The target was a bacterial thioesterase with the sequence MTDASRTNASRTSASRTDAPAPQRADYRHFLVVPTRWMDNDVYGHVNNVVYYSYFDTVINRYLIDEGGLDIVNGPVIGLAAESHCRYRRAVAFPTDLDAGLRVGKLGRSSVRYDIALFPRGEPDAAAEGWFVHVFVDRGTRRPAPLPDRLREALARLA

The starting design was a helical minibinder with the sequence SELPEELYNLLKAALASDDDEDAEEYYYEAIELLFAIEDDDEDYEKYEDEYDKAMDLLVKLILRKQSQ

Predicted starting complex, target first:
């Protein structure tokens, strides 16, 4: 059901292909994310799946450091709803990445983040993508509004 | 606007679908529609109950996917 449906997914999931290539100025917040020895696959480049861990890193460090997210005892937790990554070119350990973060959409309980990964010292992104969190009450697991500090920190990145 | 009802119906279709590709397509469409609803302040306020019902279903889907 259907191969045509899957090949056409690029048209429906191509929400970022119409946009200009990411530039560093498009992002409000940056974190240096070092690549690690174990990130390289046997062909000498960061494995494609590891890029999502870099997305998680810049997102959650911002939520914790600026948004006051208490990952151990806080009343809300973020569930990963969807994430996409476009790979533009390979990177490898030991290159550091400048992970640029902005907020594309800010809902009552949901957030879409836009991320780009720039090899340090280079103008062009190696990868770009987006990530969606849905926040829930830790105990009940039902949708919960963003706490005020978290919402305010995310609004600064819109 | 009836966008929150459409969102709810998409999420129901995703949960009911036996075909992983169909379920994924419904889910993706729902994520895109979610943010269209949240950008429109008038629809958001007017249809808050429908939105909450849809969000409950979305969380159920997310948690199901994580248990797989």
């Amino acid at each position: 059901m259907t191969d045509a449906s899957r090949t056409n997914a690029s048209r429906t999931s191509a929400s970022r292909t119409d946009a200009p290539a990411p530039q560093r100025a498009d992002y409000r917040h940056f974190l240096v994310v070092p690549t690690r020895w174990m990130d390289n696959d046997v062909y000498g480049h960061v494995n494609n799946v590891v890029y999502y861990s870099y997305f998680d890193t810049v997102i959650n460090r911002y939520l914790i450091d600026e948004g006051g997210l208490d990952i151990v005892n806080g009343p809300v937790i973020g569930l990963a709803a969807e994430s996409h990554c476009r790979y533009r070119r390979a990177v490898a350990f030991p290159t550091d990445l400048d992970a640029g973060l902005r907020v594309g959409k800010l809902g009552r309980s949901s957030v879409r983040y836009d991320i780009a990964l720039f090899p340090r010292g280079e103008p062009d992104a190696a990868a770009e993508g987006w990530f969606v969190h849905v926040f829930v009450d830790r105990g009940t697991r039902r949708p919960a509004p963003l706490p005020d500090r978290l919402r305010e920190a995310l609004a600064r990145l819109a | 606007s009836e966008l929150p009802e459409e969102l709810y119906n998409l999420l129901k279709a995703a949960l009911a679908s036996d075909d992983d590709e169909d379920a994924e397509e419904y889910y993706y469409e729902a994520i895109e529609l979610l943010f269209a609803i949240e950008d429109d302040d008038e629809d958001y306020e007017k249809y808050e109950d429908e939105y909450d019902k849809a969000m409950d279903l979305l969380v159920k889907l997310i948690l199901r996917k994580q248990s797989q």

The target's site consisted of strands (Leu79 to Glu82, Lys105, Ser110 to Arg112, Val132 and Val134 to Val136) and two loops (Gly107 to Ser109, Arg141 to Pro143). Below, residues numbered up to 68 are the binder's, and higher numbers are the target's. All structures and effects described are model predictions, unverified by experiment.

## Variant 1: Tyr51→Phe/Leu63→Pro

In helix 4, Tyr51 grazed the target's Arg108 to Ser110, and Leu63 rested on Leu79. Scoring the pair suggested poorer binding. No reliable pose emerged, possibly because proline disturbed the helix.

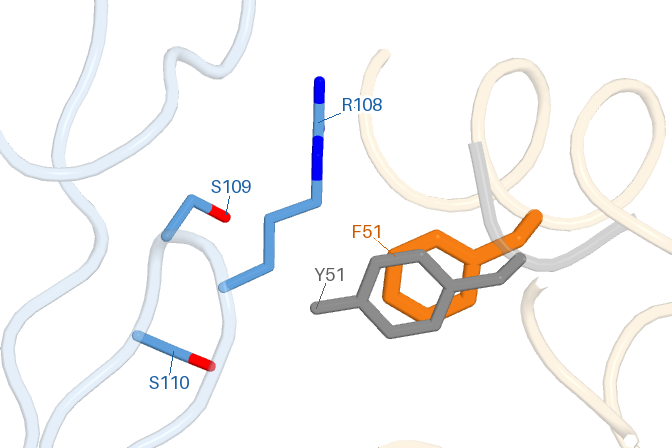
Tyr51→Phe near Arg108, Ser109 and Ser110, with the old side chain gray, the new one orange and target residues blue. Dashes in these pictures mark polar contacts in a single prediction; some don't hold up in repeat predictions, and the text doesn't count them.

## Variant 2: Ile31→Met/Ile62→Trp

Ile31, in helix 2, lay against Glu82, while Ile62, in helix 4, touched Leu79, Ala81 and Val134. The variant was expected to bind far less tightly than the starting design. Its placement was uncertain; tryptophan may have been too bulky, although methionine could also have contributed.

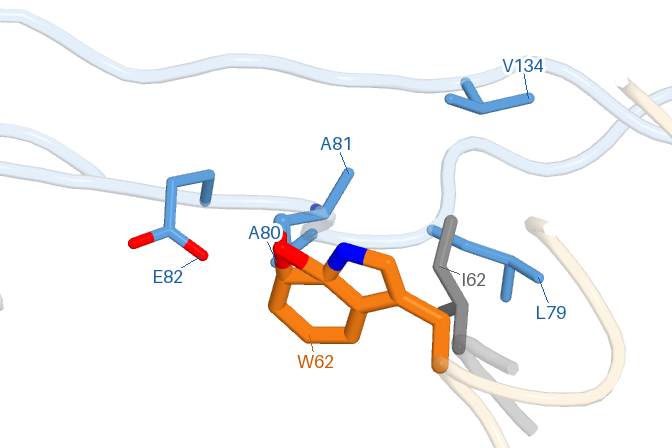
Ile62→Trp beside Leu79 to Glu82 and Val134.

## Variant 3: Tyr28→Ser

Tyr28, in helix 2, only brushed Glu82. The predicted verdict was inconsequential, and the starting design was retained. Serine hydrogen-bonded to Glu82 and Leu58 settled against Val134, apparently without net gain.

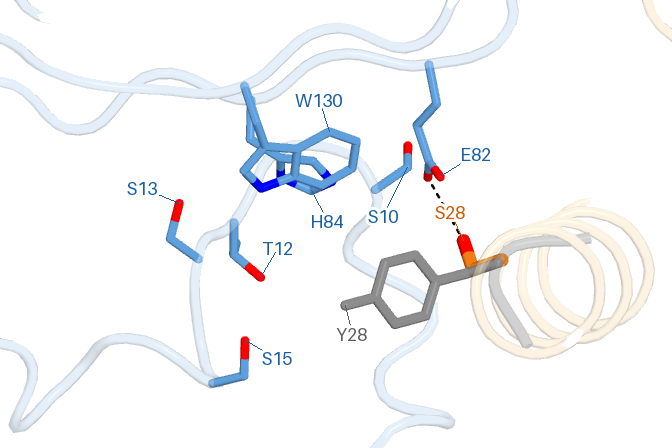
Tyr28→Ser near Glu82, His84 and Trp130.

## Variant 4: Met55→Val/Asp56→Ala

In helix 4, Met55 contacted Val134 and Pro143, and Asp56 formed a salt bridge with Arg142. Scoring suggested weaker binding. The model found no convincing pose. Valine's shorter reach and the loss of the charge pair were both plausible causes.

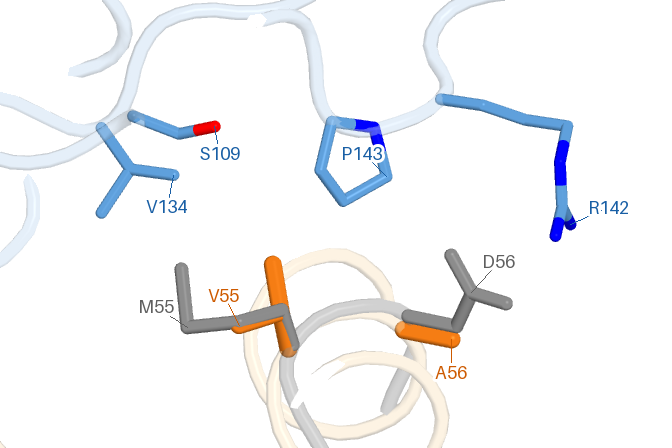
Met55→Val/Asp56→Ala laid onto the earlier pose, near Val134, Arg142 and Pro143.

## Variant 5: Met55→Val/Asp56→Pro

These replacements altered the same contacts with Val134, Pro143 and Arg142. The variant was expected to bind much less tightly than the starting design, and again lacked a dependable pose. It differed from variant 4 only by proline, which cannot donate a backbone hydrogen bond and probably distorted helix 4.

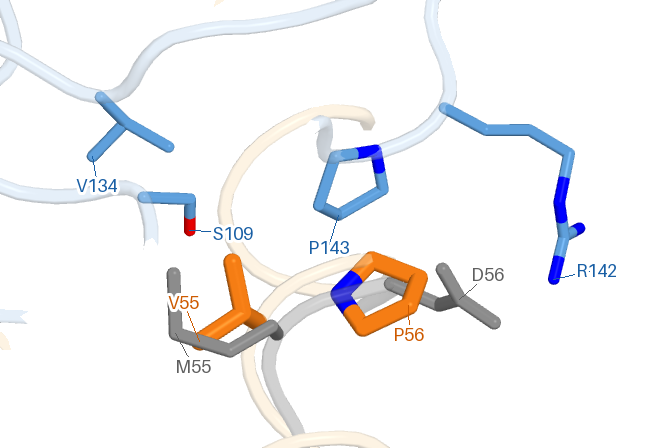
Met55→Val/Asp56→Pro near Ser109, Val134, Arg142 and Pro143.

## Variant 6: Leu34→Val/Phe35→Pro/Tyr51→Ala

In helix 2, Leu34 skimmed Ser110 and Phe35 lay on Arg112 and Val132; Tyr51 lightly touched Arg108 to Ser110. The computed verdict was detrimental. No pose was well defined. Exchanging an interface ring for a helix-breaking proline was a likely cause, though not an isolated one.

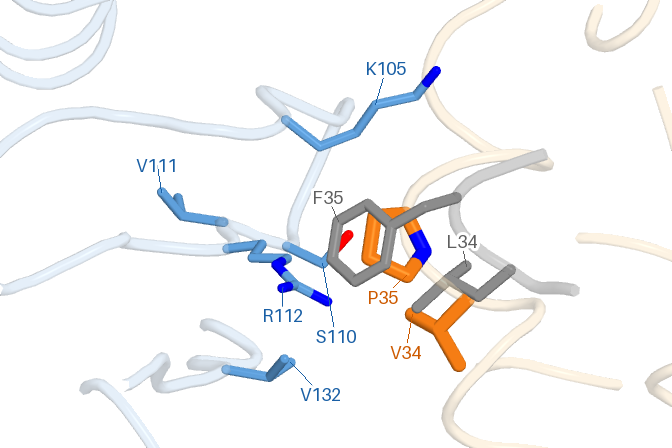
Leu34→Val/Phe35→Pro near Lys105, Ser110, Arg112 and Val132.

## Variant 7: Tyr44→Phe

Tyr44, in helix 3, both lay against Arg108 and hydrogen-bonded to it. Scoring suggested better binding, and this became the best design so far. Phenylalanine kept the packing, and Asp39 also reached Arg108. The hydroxyl seemed dispensable, perhaps because exposed hydrogen bonds compete with water.

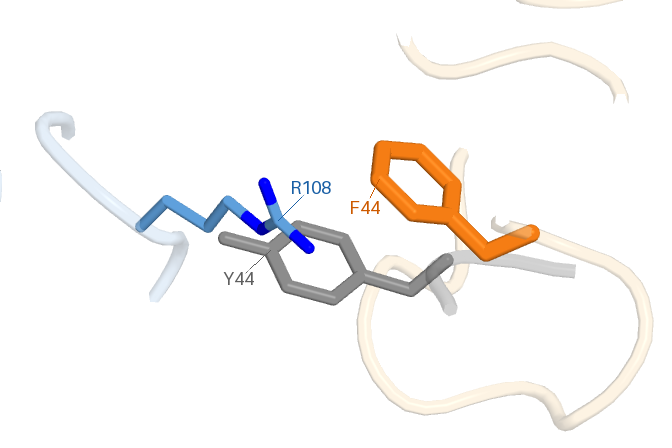
Tyr44→Phe beside Arg108.

## Variant 8: Tyr28→Ser/Phe44→Leu/Met55→Phe

In the Phe44 design, Tyr28 touched Trp130, Phe44 touched Arg108, and Met55 touched Pro143. The variant was expected to bind more tightly than that design, and all three replacements were carried forward.

Ser28 hydrogen-bonded to Glu82, Leu44 stayed on Arg108, and Phe55 spanned Ser109, Val134, Val136 and Pro143. Tyr27 gained packing with Ala81, and Ile31 with Val132. Glu32 replaced Glu38 as the partner of Lys105, while Asp39 and Glu48 lost contact with Arg108. Fuller coverage of a largely nonpolar patch by Phe55 was a plausible explanation, but the credit could not be divided.

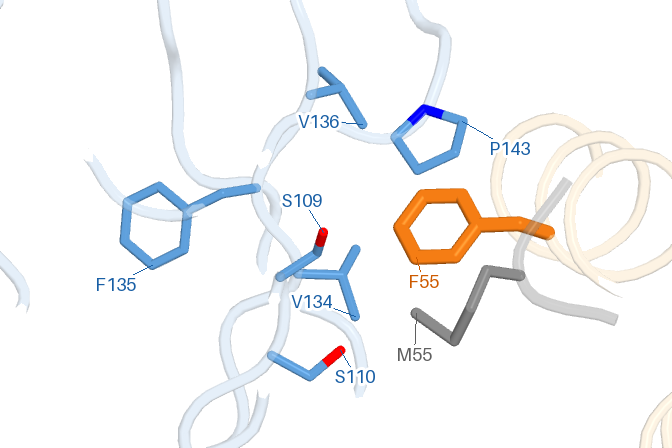
Met55→Phe among Ser109, Val134, Val136 and Pro143.

## Variant 9: Phe35→Tyr

Phe35 now nestled among Lys105, Ser110, Val111, Arg112 and Val132. The predicted verdict was strongly detrimental. The pose shifted, and tyrosine no longer reached Ser110 or Val111. Glu48 regained Arg108, but Ile31 left Val132 and Glu32 left Lys105. This snug site probably had no room for a hydroxyl.

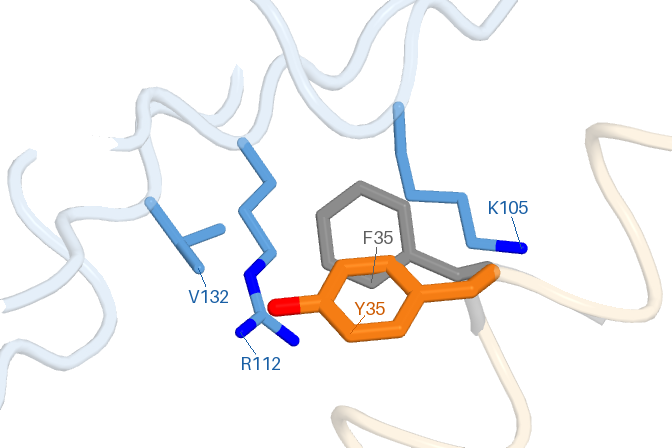
Phe35→Tyr near Lys105, Arg112 and Val132, with the old binder laid onto the new pose.

## Variant 10: Glu38→Gln/Phe55→Leu/Asp56→Trp

Glu38, in helix 2, lay along Gly107 to Ser109 and hydrogen-bonded to the backbone of Arg108, Ser109 and Ser110, as well as the Ser110 side chain. Phe55 covered its patch, and Asp56 paired with Arg142. Scoring suggested much poorer binding.

Glutamine kept only Gly107 and the Ser110 side-chain bond, and leucine kept only Pro143. Tryptophan lay across Arg141 to Pro143. Glu48 and Asp52 formed new salt bridges, but Ser28, Ile31 and Glu32 lost their partners. The thinner contacts at 38 and 55 may both have mattered.

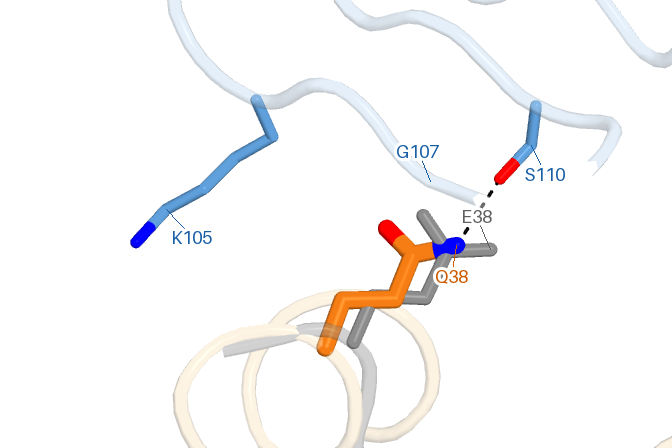
Glu38→Gln near Lys105, Gly107 and Ser110, with the old binder laid onto the new pose.

## Variant 11: Phe55→Trp

Phe55 bridged Ser109, Val134, Val136 and Pro143. The variant was expected to bind far less tightly than the best design so far. Tryptophan touched the same residues, but Glu38 lost its packing against Ser109, and Tyr51 against Pro143. The larger ring probably pushed its neighbors away from the target.

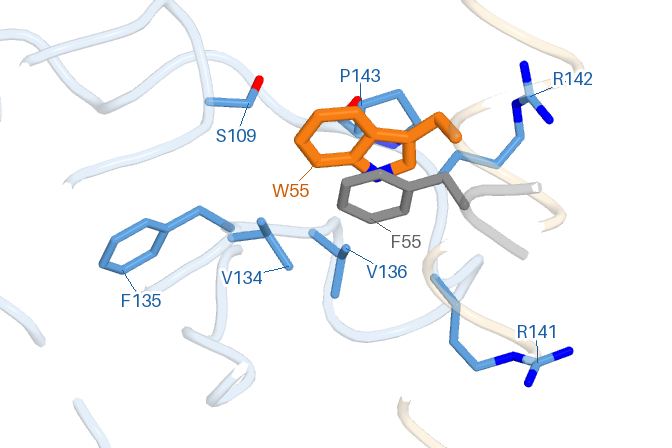
Phe55→Trp near Ser109, Val134, Val136 and Pro143.

## Variant 12: Phe55→His/Leu63→Ile

Phe55 occupied the same patch, while Leu63 just reached Arg141. The computed verdict was inconsequential, and neither replacement was kept. Histidine contacted only Val134 and Pro143, and isoleucine remained marginal. A compact, flat ring may have sufficed at 55, though the reduced contacts did not explain the tie.

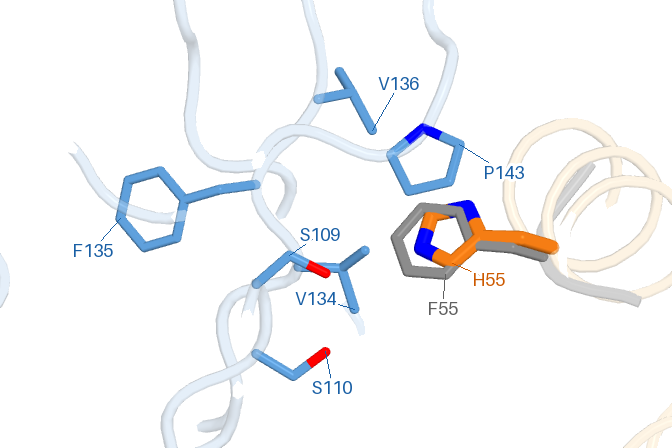
Phe55→His near Ser109, Val134, Val136 and Pro143.

## Variant 13: Tyr27→Phe/Leu58→Met/Ile62→Lys

Tyr27, in helix 2, leaned on Ala81 and hydrogen-bonded to its backbone. In helix 4, Leu58 grazed Val134, and Ile62 lay on Leu79 and Ala81. Scoring suggested a large loss of binding. Phenylalanine kept the packing without the bond, and methionine met Val134. Lysine bonded to the Ala81 backbone but left Leu79, probably a poor trade on a nonpolar surface.

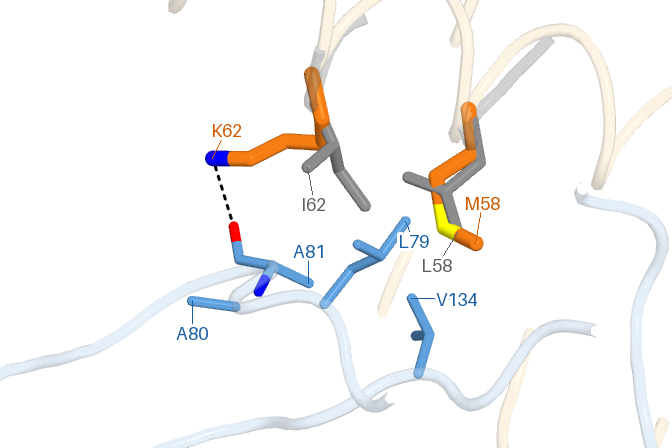
Leu58→Met/Ile62→Lys near Leu79, Ala81 and Val134.

## Variant 14: Ile62→Lys/Gln66→Val

Ile62 covered Leu79 and Ala81, whereas Gln66, further along helix 4, had no lasting target contact. The variant was expected to bind much less tightly than the best design so far. Lysine again traded Leu79 for the backbone bond, and Val66 stayed clear. Leu58 gained Val134, but Asp52 lost its salt bridge to Arg142. As the change shared with variant 13, Lys62 was the likeliest cause.

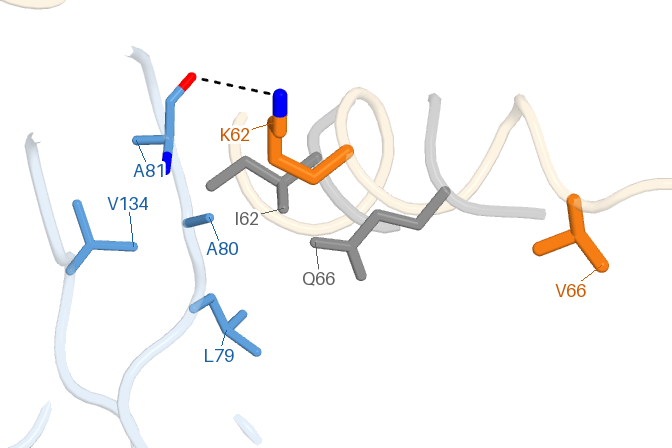
Ile62→Lys/Gln66→Val, with Leu79, Ala81 and Val134.

## Variant 15: Asp43→Val/Asp52→Glu

Asp43, in helix 3, made no persistent target contact, and Asp52, in helix 4, paired with Arg142. The predicted verdict was beneficial, and both replacements were carried forward. Glutamate preserved the salt bridge and also reached Pro143, probably through its extra methylene. Val43 remained off the interface, although an indirect contribution could not be excluded.

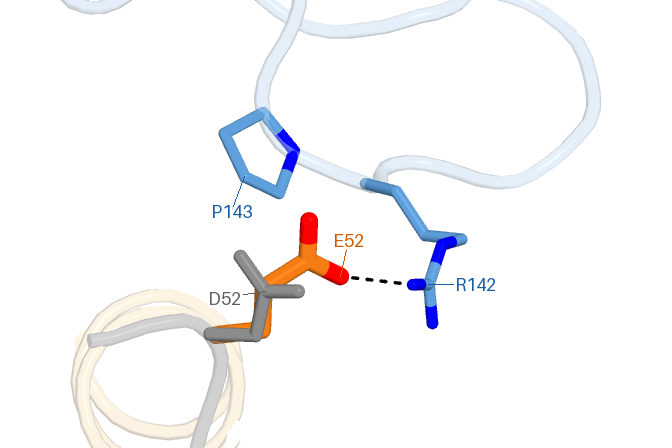
Asp52→Glu beside Arg142 and Pro143.

## Variant 16: Glu38→Ser

Glu38 lay against Gly107 and Ser109, hydrogen-bonding to the backbone from Arg108 to Ser110 and to the Ser110 side chain. Scoring suggested far poorer binding. Serine touched only Gly107 and made none of these bonds. The loop apparently needed a long side chain ending in a carboxylate, which can accept bonds from several backbone amides at once, consistent with the bonds glutamine lost in variant 10.

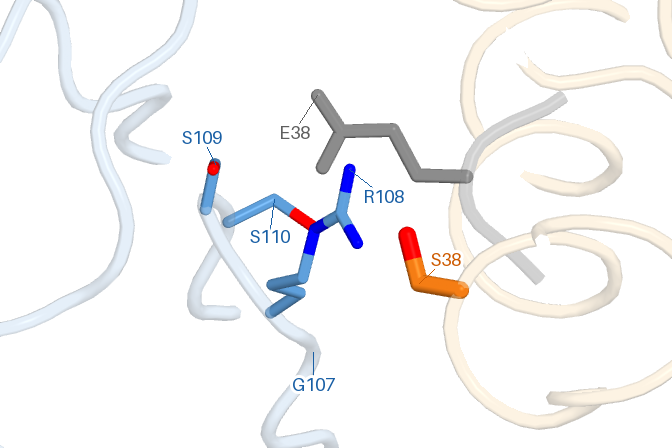
Glu38→Ser beside Gly107, Arg108, Ser109 and Ser110.

## The resulting design

Variant 15 was the best overall, carrying Tyr28→Ser/Asp43→Val/Tyr44→Leu/Asp52→Glu/Met55→Phe. It was predicted to bind far better than the starting design, with a confidently modelled interface.

Its sequence was SELPEELYNLLKAALASDDDEDAEEYYSEAIELLFAIEDDDEVLEKYEDEYEKAFDLLVKLILRKQSQ

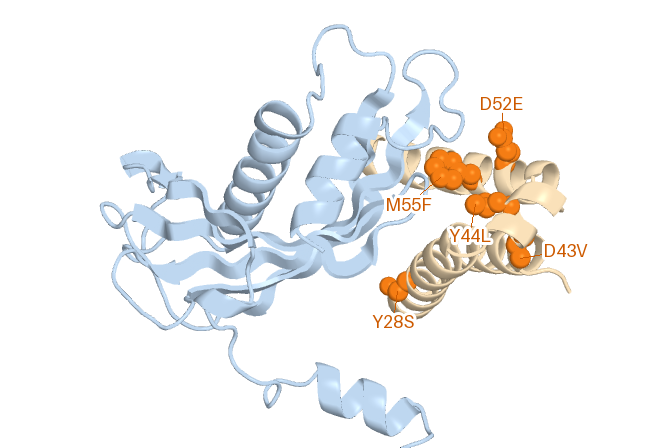
The final complex, with the target pale blue, the binder pale orange and side chains differing from the start as orange spheres.

The predictions favored an interface carried by helices 2 and 4. Its clearest requirements were glutamate at 38 for the target's Gly107 to Ser110 segment, phenylalanine at 35 between Lys105, Arg112 and Val132, and a medium-sized ring at 55 over Val134, Val136 and Pro143. Phenylalanine served there, and histidine appeared tolerable. An aliphatic residue such as isoleucine at 62 suited Leu79 and Ala81.

Around this core, the favored design placed a nonpolar residue at 44 against Arg108, and glutamates at 32 and 52 opposite Lys105 and Arg142. Tyr27 and Ser28 supplied hydrogen bonds to Ala81 and Glu82, although Ser28 alone brought no predicted gain.

The predictions argued against a hydroxyl on the ring at 35, a short side chain at 38 and tryptophan at 55. Less directly, they disfavored lysine or tryptophan at 62 and proline within the contacting helices.